Student: A methionine sits among charged residues on the helical face of our target, a bacterial Rop family plasmid primer RNA-binding protein.

The target reads: METEDTKAKLKKLNAQATGLKMDLHDLAEDLPTGWERIREVAEKTYQAYHDLDALRKQMAEADG

The starting antibody Fv reads: VH: EVKLEESGGGLVQPGGSMKLSCAASGFTFSDERMNWVRQSPEKGLEWVAEIRSKEENYAIYYAESVKERFTILRDDSKSSVYLQMNSLRAEDTGIYYCSRDPYNPDTGGKHLFDVWGAGTTVTVSS VL: DIQMTQSPTSLSASVGETVTITCRTSENIEEMLTWYQQKQGKSPQVLVYNADDLEDGVPSRFSGSGSGTQYSLKINSLQPEDFGTYYCQHLYGTPYTFGGGTKLEIK

Co-folded model of the target and the binder:
């Protein structure tokens, strides 16, 4: 895996995960308004962090 | 050409009400988060309110200083966002801008206010 | 609310110099920071987003950097048209607070 392409991918995925974390946070602050969106926003956030974690592990193995 | 044009500002007494409008063109309005930001010499730039995209079910957030006094609204059929301001105070005086945030949670990445209107001035004075 | 402390408040520099403006945040904003330029009588215009990504059409003499709670905007080879006020803003959840601004005057 190319290091510079992987670093760029990590940056983009980290920005996406952080944005979704903040969307989840904002949703929680506004409850009970928007409770219908809890599952959708939580699933997107989960998937973003799952993908981020997988990429970080992949990078740690390549460095090893 | 992407454009935002605010209107509706003017002079109003404390305790009064005013409705600002922002007409948008040149982009798919329902896909975008829209914001109001105000500016005064005393406080500089201050975020006021956000209404999120159709896909986000038009979720709305306010600055604490305006919560329960201001209402942000959008009409996607007219490509417009509005700010209803009630119980106005002297500290609400400023230039009010509407701005676009192209952030999309499905694509991530670009979170910024990339297009601003020229602003409309609100003066709250007795 | 995340406080945004911008420094310096004002700055004078000559054409051709390199200047740096800083923005410190009261908590980690995970690089969700945008820099704007506002010229006298005009609305703000974006320069840099996500801490270090240059907006299309912005001259390459502008660059952003930083992470966590400390961020910088650097302007290399300052030009007369760079006169104005610079603001940072975080986009790390609502409310999206701004820094107090840095007024850049050309000597």
């Amino acid at each position: 895996m190319e290091t510079e392409d992987t670093k760029a991918k990590l940056k983009k995925l980290n920005a996406q995960a952080t944005g979704l974390k903040m969307d989840l946070h904002d949703l929680a602050e506004d409850l009970p308004t928007g409770w219908e969106r809890i599952r959708e926003v939580a699933e997107k956030t989960y998937q973003a962090y799952h993908d981020l974690d997988a990429l970080r592990k992949q990078m740690a193995e390549a460095d090893g | 050409e992407v454009k935002l044009e605010e209107s509706g500002g003017g002079l109003v007494q404390p305790g009064g009400s005013m409705k600002l409008s922002c007409a948008a063109s040149g982009f798919t309005f329902s896909d975008e988060r829209m914001n109001w930001v105000r500016q005064s010499p005393e406080k500089g730039l201050e975020w006021v309110a956000e209404i999120r995209s159709k896909e986000e079910n038009y979720a709305i957030y306010y600055a604490e200083s305006v919560k329960e006094r201001f209402t942000i609204l959008r009409d996607d059929s007219k490509s417009s966002v509005y700010l209803q301001m009630n119980s106005l105070r002297a500290e609400d005086t400023g230039i009010y801008y509407c701005s676009r945030d192209p952030y999309n949670p499905d694509t991530g990445g670009k979170h910024l206010f990339d297009v601003w209107g020229a602003g409309t001035t609100v003066t709250v004075s007795s | 609310d995340i406080q945004m402390t911008q420094s310096p408040t004002s700055l004078s520099a000559s054409v051709g110099e390199t200047v740096t403006i800083t923005c410190r945040t009261s908590e980690n904003i995970e690089e969700m920071l945008t820099w704007y330029q506002q010229k006298q009588g005009k609305s703000p215009q974006v320069l840099v987003y996500n801490a270090d990504d240059l907006e299309d059409g912005v001259p390459s003499r502008f660059s952003g950097s930083g992470s966590g709670t400390q961020y910088s905007l650097k302007i290399n080879s300052l030009q007369p048209e760079d006169f104005g006020t610079y603001y940072c803003q975080h986009l790390y959840g609502t409310p999206y607070t701004f820094g107090g601004g840095t007024k850049l005057e050309i000597k």

Tutor: Every structure and outcome here is computed, not measured. Numbering is sequential along each chain; antibody residues carry VH or VL, and unlabelled ones are the target's. Initially, VH Arg33 and VH Arg52 pair with Asp23, while VL Tyr92 lies against that methionine, Met22. Each design is compared with the best so far, the baseline.

Student: Do VH Y103L and VL M32H weaken or strengthen the grip?

Tutor: They greatly weaken the predicted grip. VH Tyr103 originally rests on Gly19 and VL Met32 on Thr18. The variant has no reliable pose, so neither substitution can be singled out.

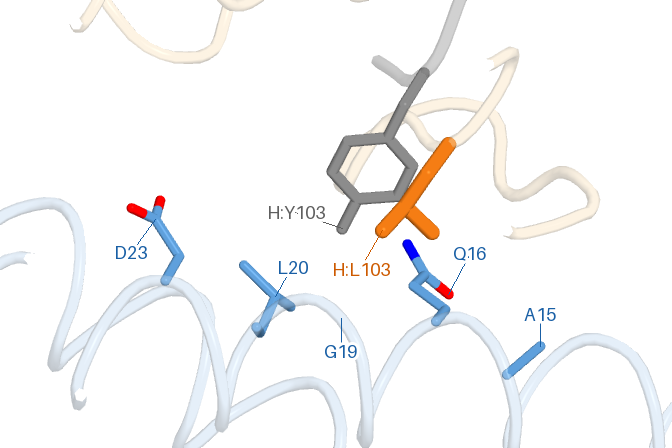
VH Y103L near Gly19 and Leu20, with the old side chain gray, the new orange and target residues blue. These views use one predicted model apiece and draw its polar contacts as dashes; only those that persist from model to model count as bonds in the text.

Student: Does the VH P105Q variant lose affinity?

Tutor: No, it gains predicted affinity. Proline leans on Leu20, whereas glutamine's amide hydrogen-bonds to Glu40, perhaps outweighing the new proximity of acidic VH Asp106 to that same glutamate. This becomes the baseline.

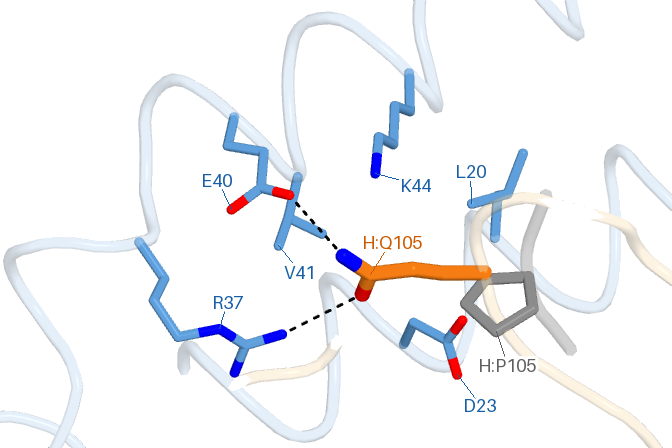
VH P105Q with Leu20 and Glu40.

Student: Does VL Y92L give the target a stronger partner?

Tutor: No, a far weaker one is predicted, with no dependable pose. The tyrosine covers Thr18, Lys21 and Met22 and hydrogen-bonds to Lys21. Leucine lacks both ring and hydroxyl, which may explain the loss.

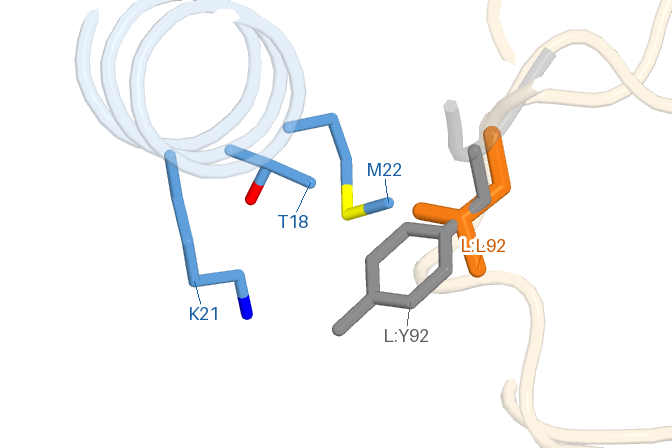
VL Y92L with Thr18, Lys21 and Met22.

Student: What do VH K110Y and VL G93Y do to the grip?

Tutor: They strengthen it in the model. In CDR-H3, VH Tyr110 meets Ala15, where lysine has no lasting contact. In CDR-L3, VL Tyr93 lies against Met22 and His25, replacing a glycine that only grazes the target. Added packing probably helps, though the credit is shared. VH Gln105 also moves its hydrogen bond to Asp23. Both tyrosines join the baseline.

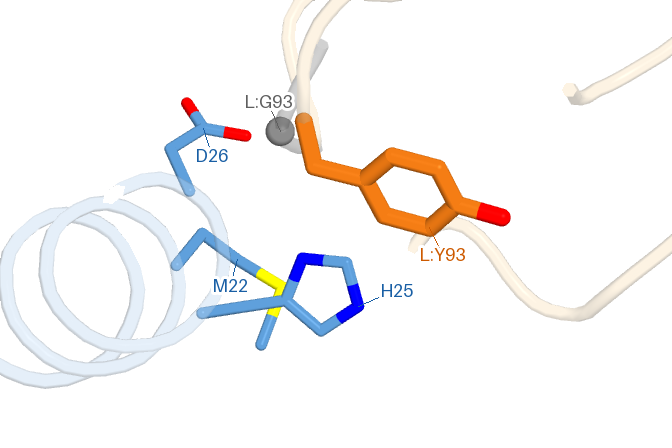
VL G93Y with Met22, His25 and Asp26.

Student: Is affinity lost with VH R52K, VH Q105P and VL Y93S?

Tutor: Yes, predicted affinity falls sharply, and the pose shifts. VH Lys52 pairs with Asp30 instead of Asp23 and Asp26. VH Pro105 trades the Asp23 hydrogen bond for a backbone bond to Lys44, and little VL Ser93 gives up the Met22 packing.

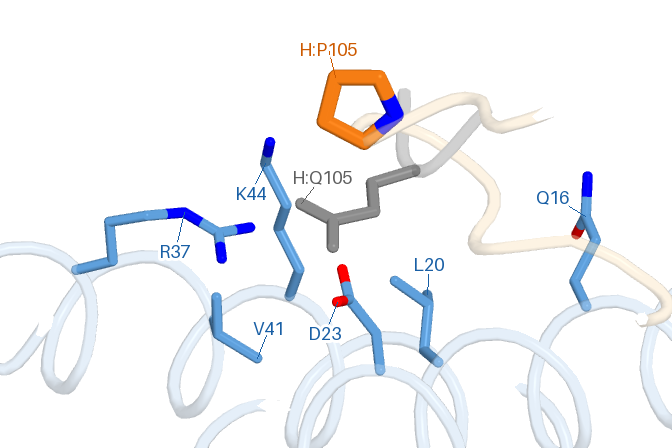
VH Q105P with Leu20, Asp23 and Lys44.

Student: Do VH R52K, VH G108A and VH G109T make a stronger partner?

Tutor: Yes, a stronger one is predicted, in a shifted pose. VH Lys52 keeps only the Asp23 salt bridge, VH Ala108 reaches Lys11, and VH Thr109 skims Ala15 and Gln16. VH Arg33 releases Asp23, but CDR-H2 gains hydrogen bonds to Glu40 and Lys44, and VH Tyr110 now spans Gln16, Gly19, Leu20 and Asp23. Replacing flexible glycines may steady CDR-H3, though no substitution is isolated. All three enter the baseline.

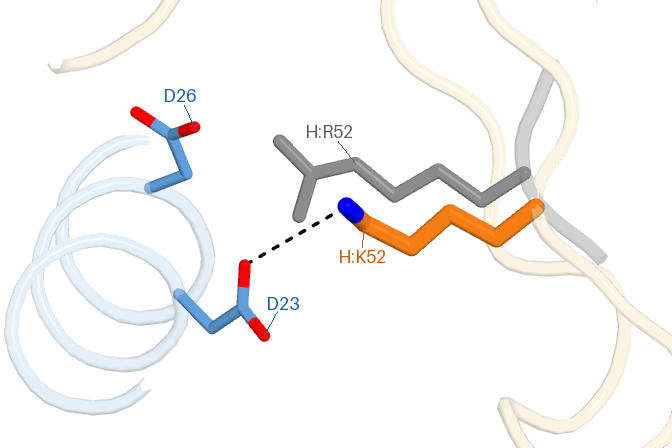
VH R52K with Asp23 and Asp26.

Student: How does the grip respond to VH Q105P, VH A108G and VL Y93G?

Tutor: The modelled grip weakens greatly. VH Pro105 gains a backbone bond to Gln16 and touches Leu20, but the glycines surrender packing on Lys11, Met22 and His25. That lost surface is a plausible cause.

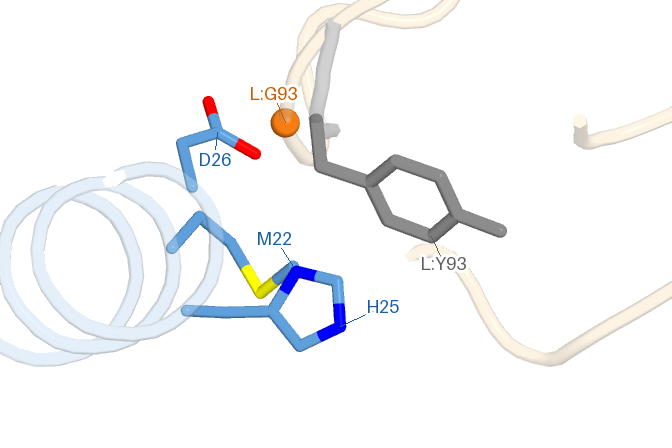
VL Y93G with Met22, His25 and Asp26.

Student: Does VH E55K cost affinity?

Tutor: Yes, the predicted loss is large. VH Glu55 bonds to Lys44 through the backbone; lysine loses that bond and only brushes Glu40. A positive charge near Lys44 may be unwelcome, and VH Tyr110 also slips off Gln16 and Gly19.

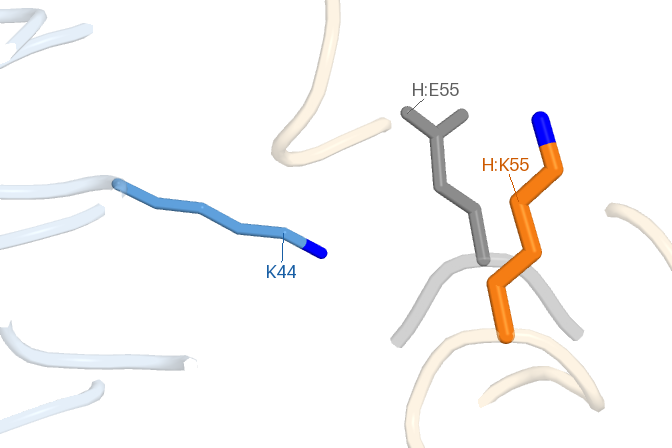
VH E55K with Lys44.

Student: Would VH Q105P with VH Y110G be a stronger partner?

Tutor: No, a weaker one is expected. Proline settles on Gly19 and Leu20 rather than Gln16, but glycine replaces none of the tyrosine's packing or its hydrogen bond to Asp23. The proline may only partly fill the vacancy.

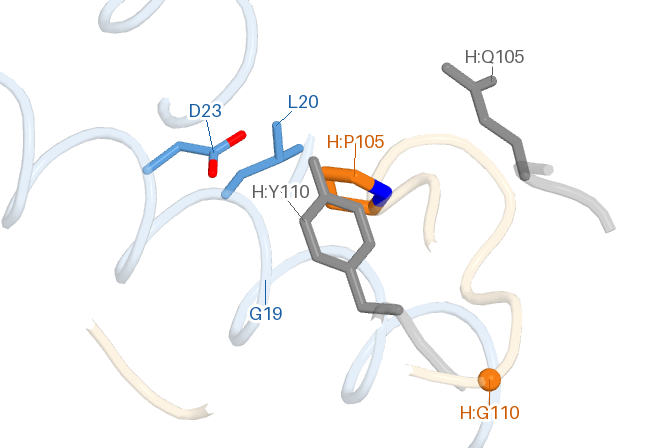
VH Y110G and VH Q105P near Gly19, Leu20 and Asp23, with the old binder laid onto the new pose.

Student: Do VH T107R and VL Y93R loosen or tighten the grip?

Tutor: Neither, the predicted grip is essentially unchanged, so the baseline stays. VH position 107 remains marginal, near Lys12. VL Arg93 preserves contact with Met22 and His25, perhaps because its flat guanidinium group can stand in for a ring.

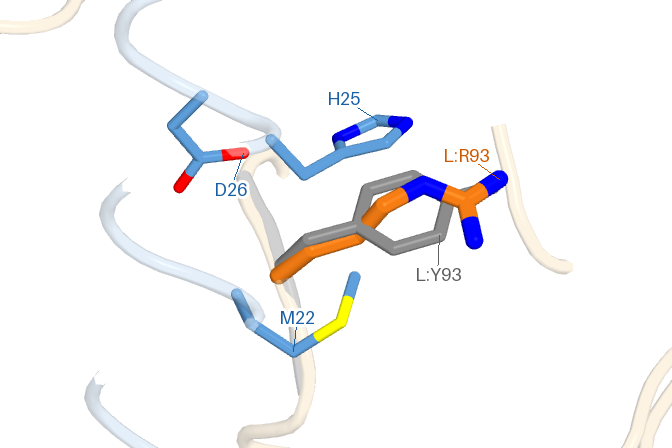
VL Y93R with Met22 and His25.

Student: Does the variant with VH Y103E and VH A108P lose affinity?

Tutor: No, predicted affinity is preserved, without displacing the baseline. VH Tyr103 now scarcely reaches Lys44, so a glutamate with no stable contact probably sacrifices little. VH Pro108 rests against Lys12 instead of Lys11.

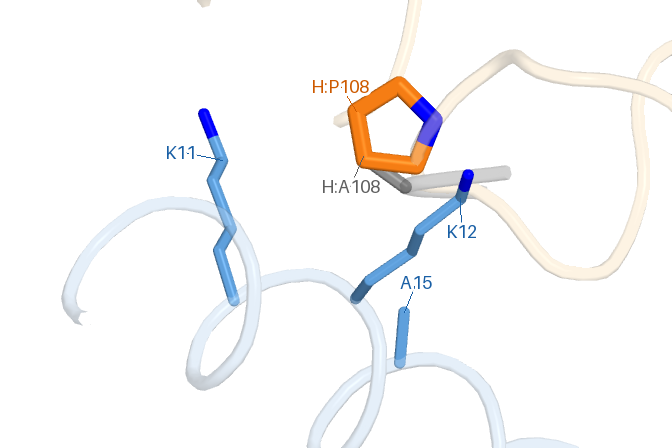
VH A108P with Lys11 and Lys12.

Student: Do VH A59G, VH Y110F and VL Y93L offer a stronger partner?

Tutor: No, a much weaker one is computed. VH Gly59 nearly loses Arg37. VH Phe110, lacking the hydroxyl that bonds to Asp23, moves to Ala15. VL Leu93 still contacts Met22 and His25, so the visible losses lie in VH, though blame remains uncertain.

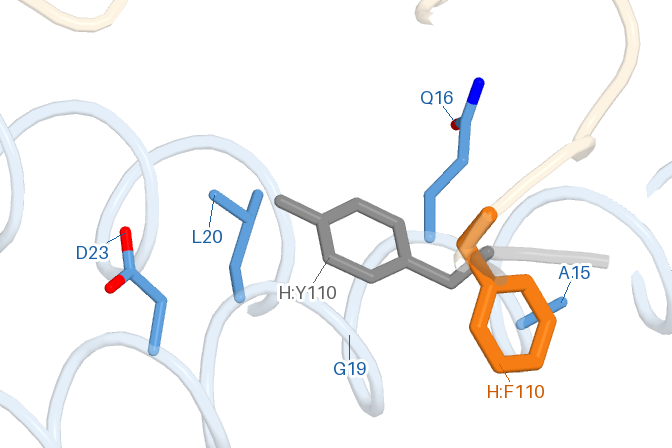
VH Y110F with Ala15, Gly19 and Asp23.

Student: What happens to the grip with VH K52E, VH N104Y and VL Y93V?

Tutor: It is predicted to weaken drastically, and no trustworthy pose emerges. In the baseline these positions hold Asp23, Gln16, and Met22 with His25, respectively. Turning the lysine that pairs with Asp23 into an acid could cause repulsion, but the other substitutions may contribute.

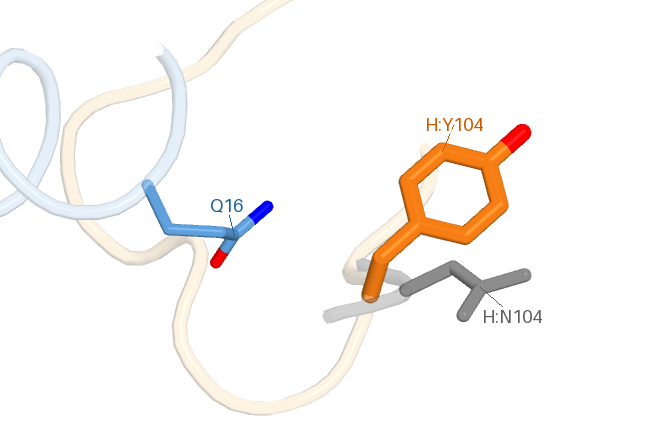
VH N104Y near Gln16, with the variant laid onto the earlier design's pose.

Student: Is affinity lost with VH Y103K, VH Y110F and VL T94D?

Tutor: Yes, heavily, by prediction. VH Lys103 finds no steady partner. VH Phe110 keeps the tyrosine's packing but cannot hydrogen-bond to Asp23. VL Asp94 retains the backbone bond to Asp26, yet replaces threonine's additional hydrogen bond with a like charge. Either polar change could hurt.

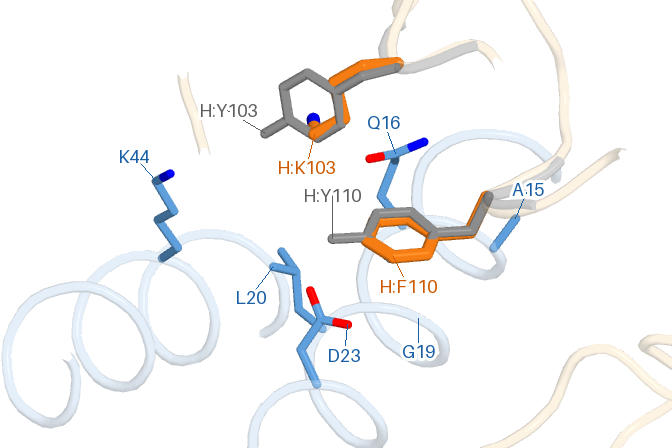
VH Y110F and VH Y103K with Gly19, Asp23 and Lys44.

Student: Do VH T109W and VL E30H give a stronger partner?

Tutor: No, a far weaker one is predicted, without a credible pose. Tryptophan might crowd Ala15 and Gln16, which threonine only skims, while histidine removes the negative charge that pairs VL Glu30 with Lys21.

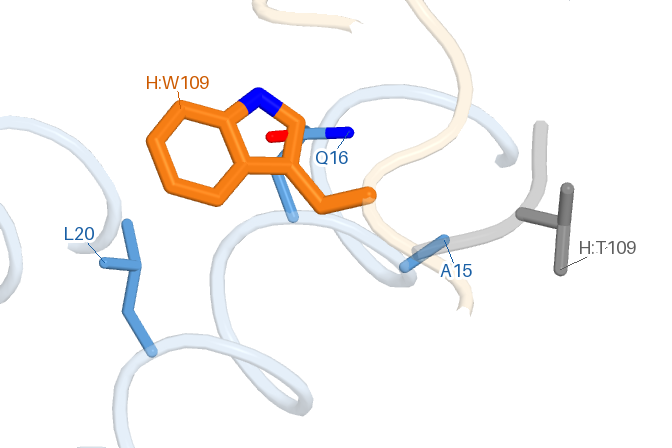
VH T109W near Ala15 and Gln16, with the variant laid onto the earlier design's pose.

Student: Does VL Y93K weaken or strengthen the grip?

Tutor: It greatly weakens the computed grip. Lysine keeps Met22 but loses His25, the pose shifts, and CDR-H2 lets go of Arg37, Glu40 and Lys44. Since arginine is tolerated alongside VH T107R, shape seems a likelier cause than charge.

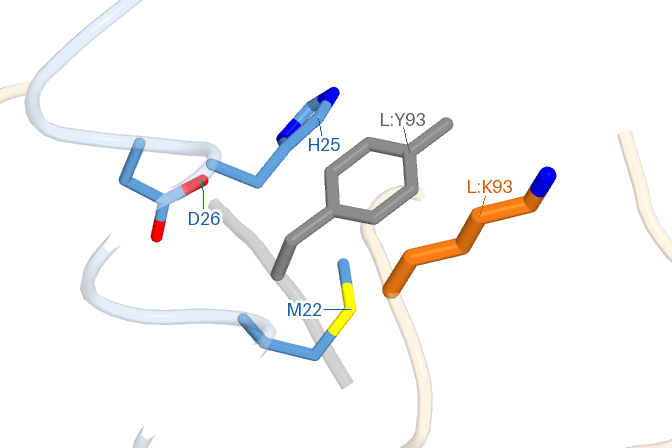
VL Y93K with Met22 and His25.

Student: Does VL Y92I lose affinity?

Tutor: Yes, a large loss is predicted. Both tyrosine and isoleucine lie against Met22, so the contacts do not explain it. Together with the leucine result, it suggests that greasiness alone cannot replace this tyrosine.

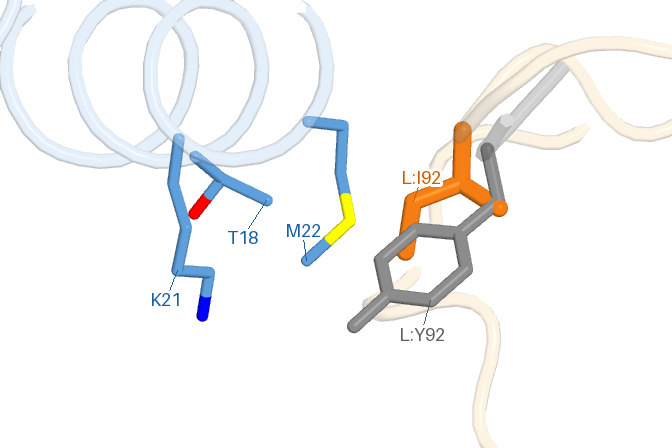
VL Y92I with Thr18, Lys21 and Met22.

Student: Which design is best overall?

Tutor: The one carrying VH R52K, VH P105Q, VH G108A, VH G109T, VH K110Y and VL G93Y. It is predicted to bind far better than the start, with a confidently modelled interface.

Its sequence is: VH: EVKLEESGGGLVQPGGSMKLSCAASGFTFSDERMNWVRQSPEKGLEWVAEIKSKEENYAIYYAESVKERFTILRDDSKSSVYLQMNSLRAEDTGIYYCSRDPYNQDTATYHLFDVWGAGTTVTVSS VL: DIQMTQSPTSLSASVGETVTITCRTSENIEEMLTWYQQKQGKSPQVLVYNADDLEDGVPSRFSGSGSGTQYSLKINSLQPEDFGTYYCQHLYYTPYTFGGGTKLEIK

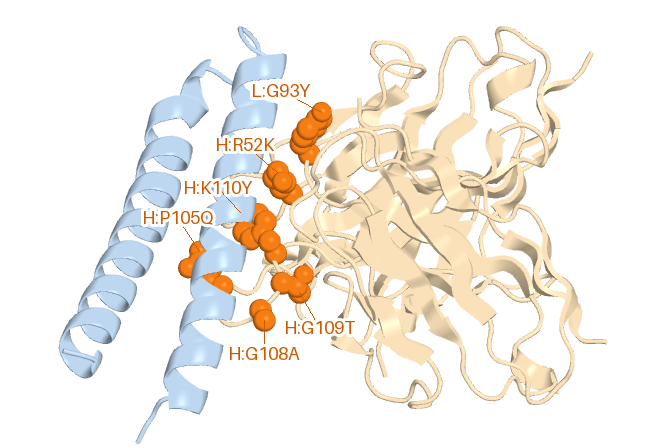
The whole final complex, with the target pale blue, the binder pale orange and side chains differing from the start as orange spheres.

Student: What does this target want from a binder?

Tutor: The predictions favor broad side chains around Met22: tyrosine at VL 92, and tyrosine or possibly arginine at VL 93, reaching His25. They favor VH Tyr110 lying across Gly19 and Leu20 and bonding to Asp23, although its role is only seen in combined substitutions. Glutamine is preferred to proline at VH 105.

Around that core, the favored design matches charges, with VH Lys52 at Asp23, VL Glu30 at Lys21 and VL Asp53 at Lys11. It keeps VH Glu55 by Lys44 and neutral VL Thr94 on Asp26. VH positions 103, 107 and 108 appear more tolerant in this pose.

The predictions argue against leucine or isoleucine at VL 92 and lysine at VL 93 or VH 55. More tentatively, avoid acids at VH 52 or VL 94, great bulk at VH 109, and removing the hydroxyl at VH 110.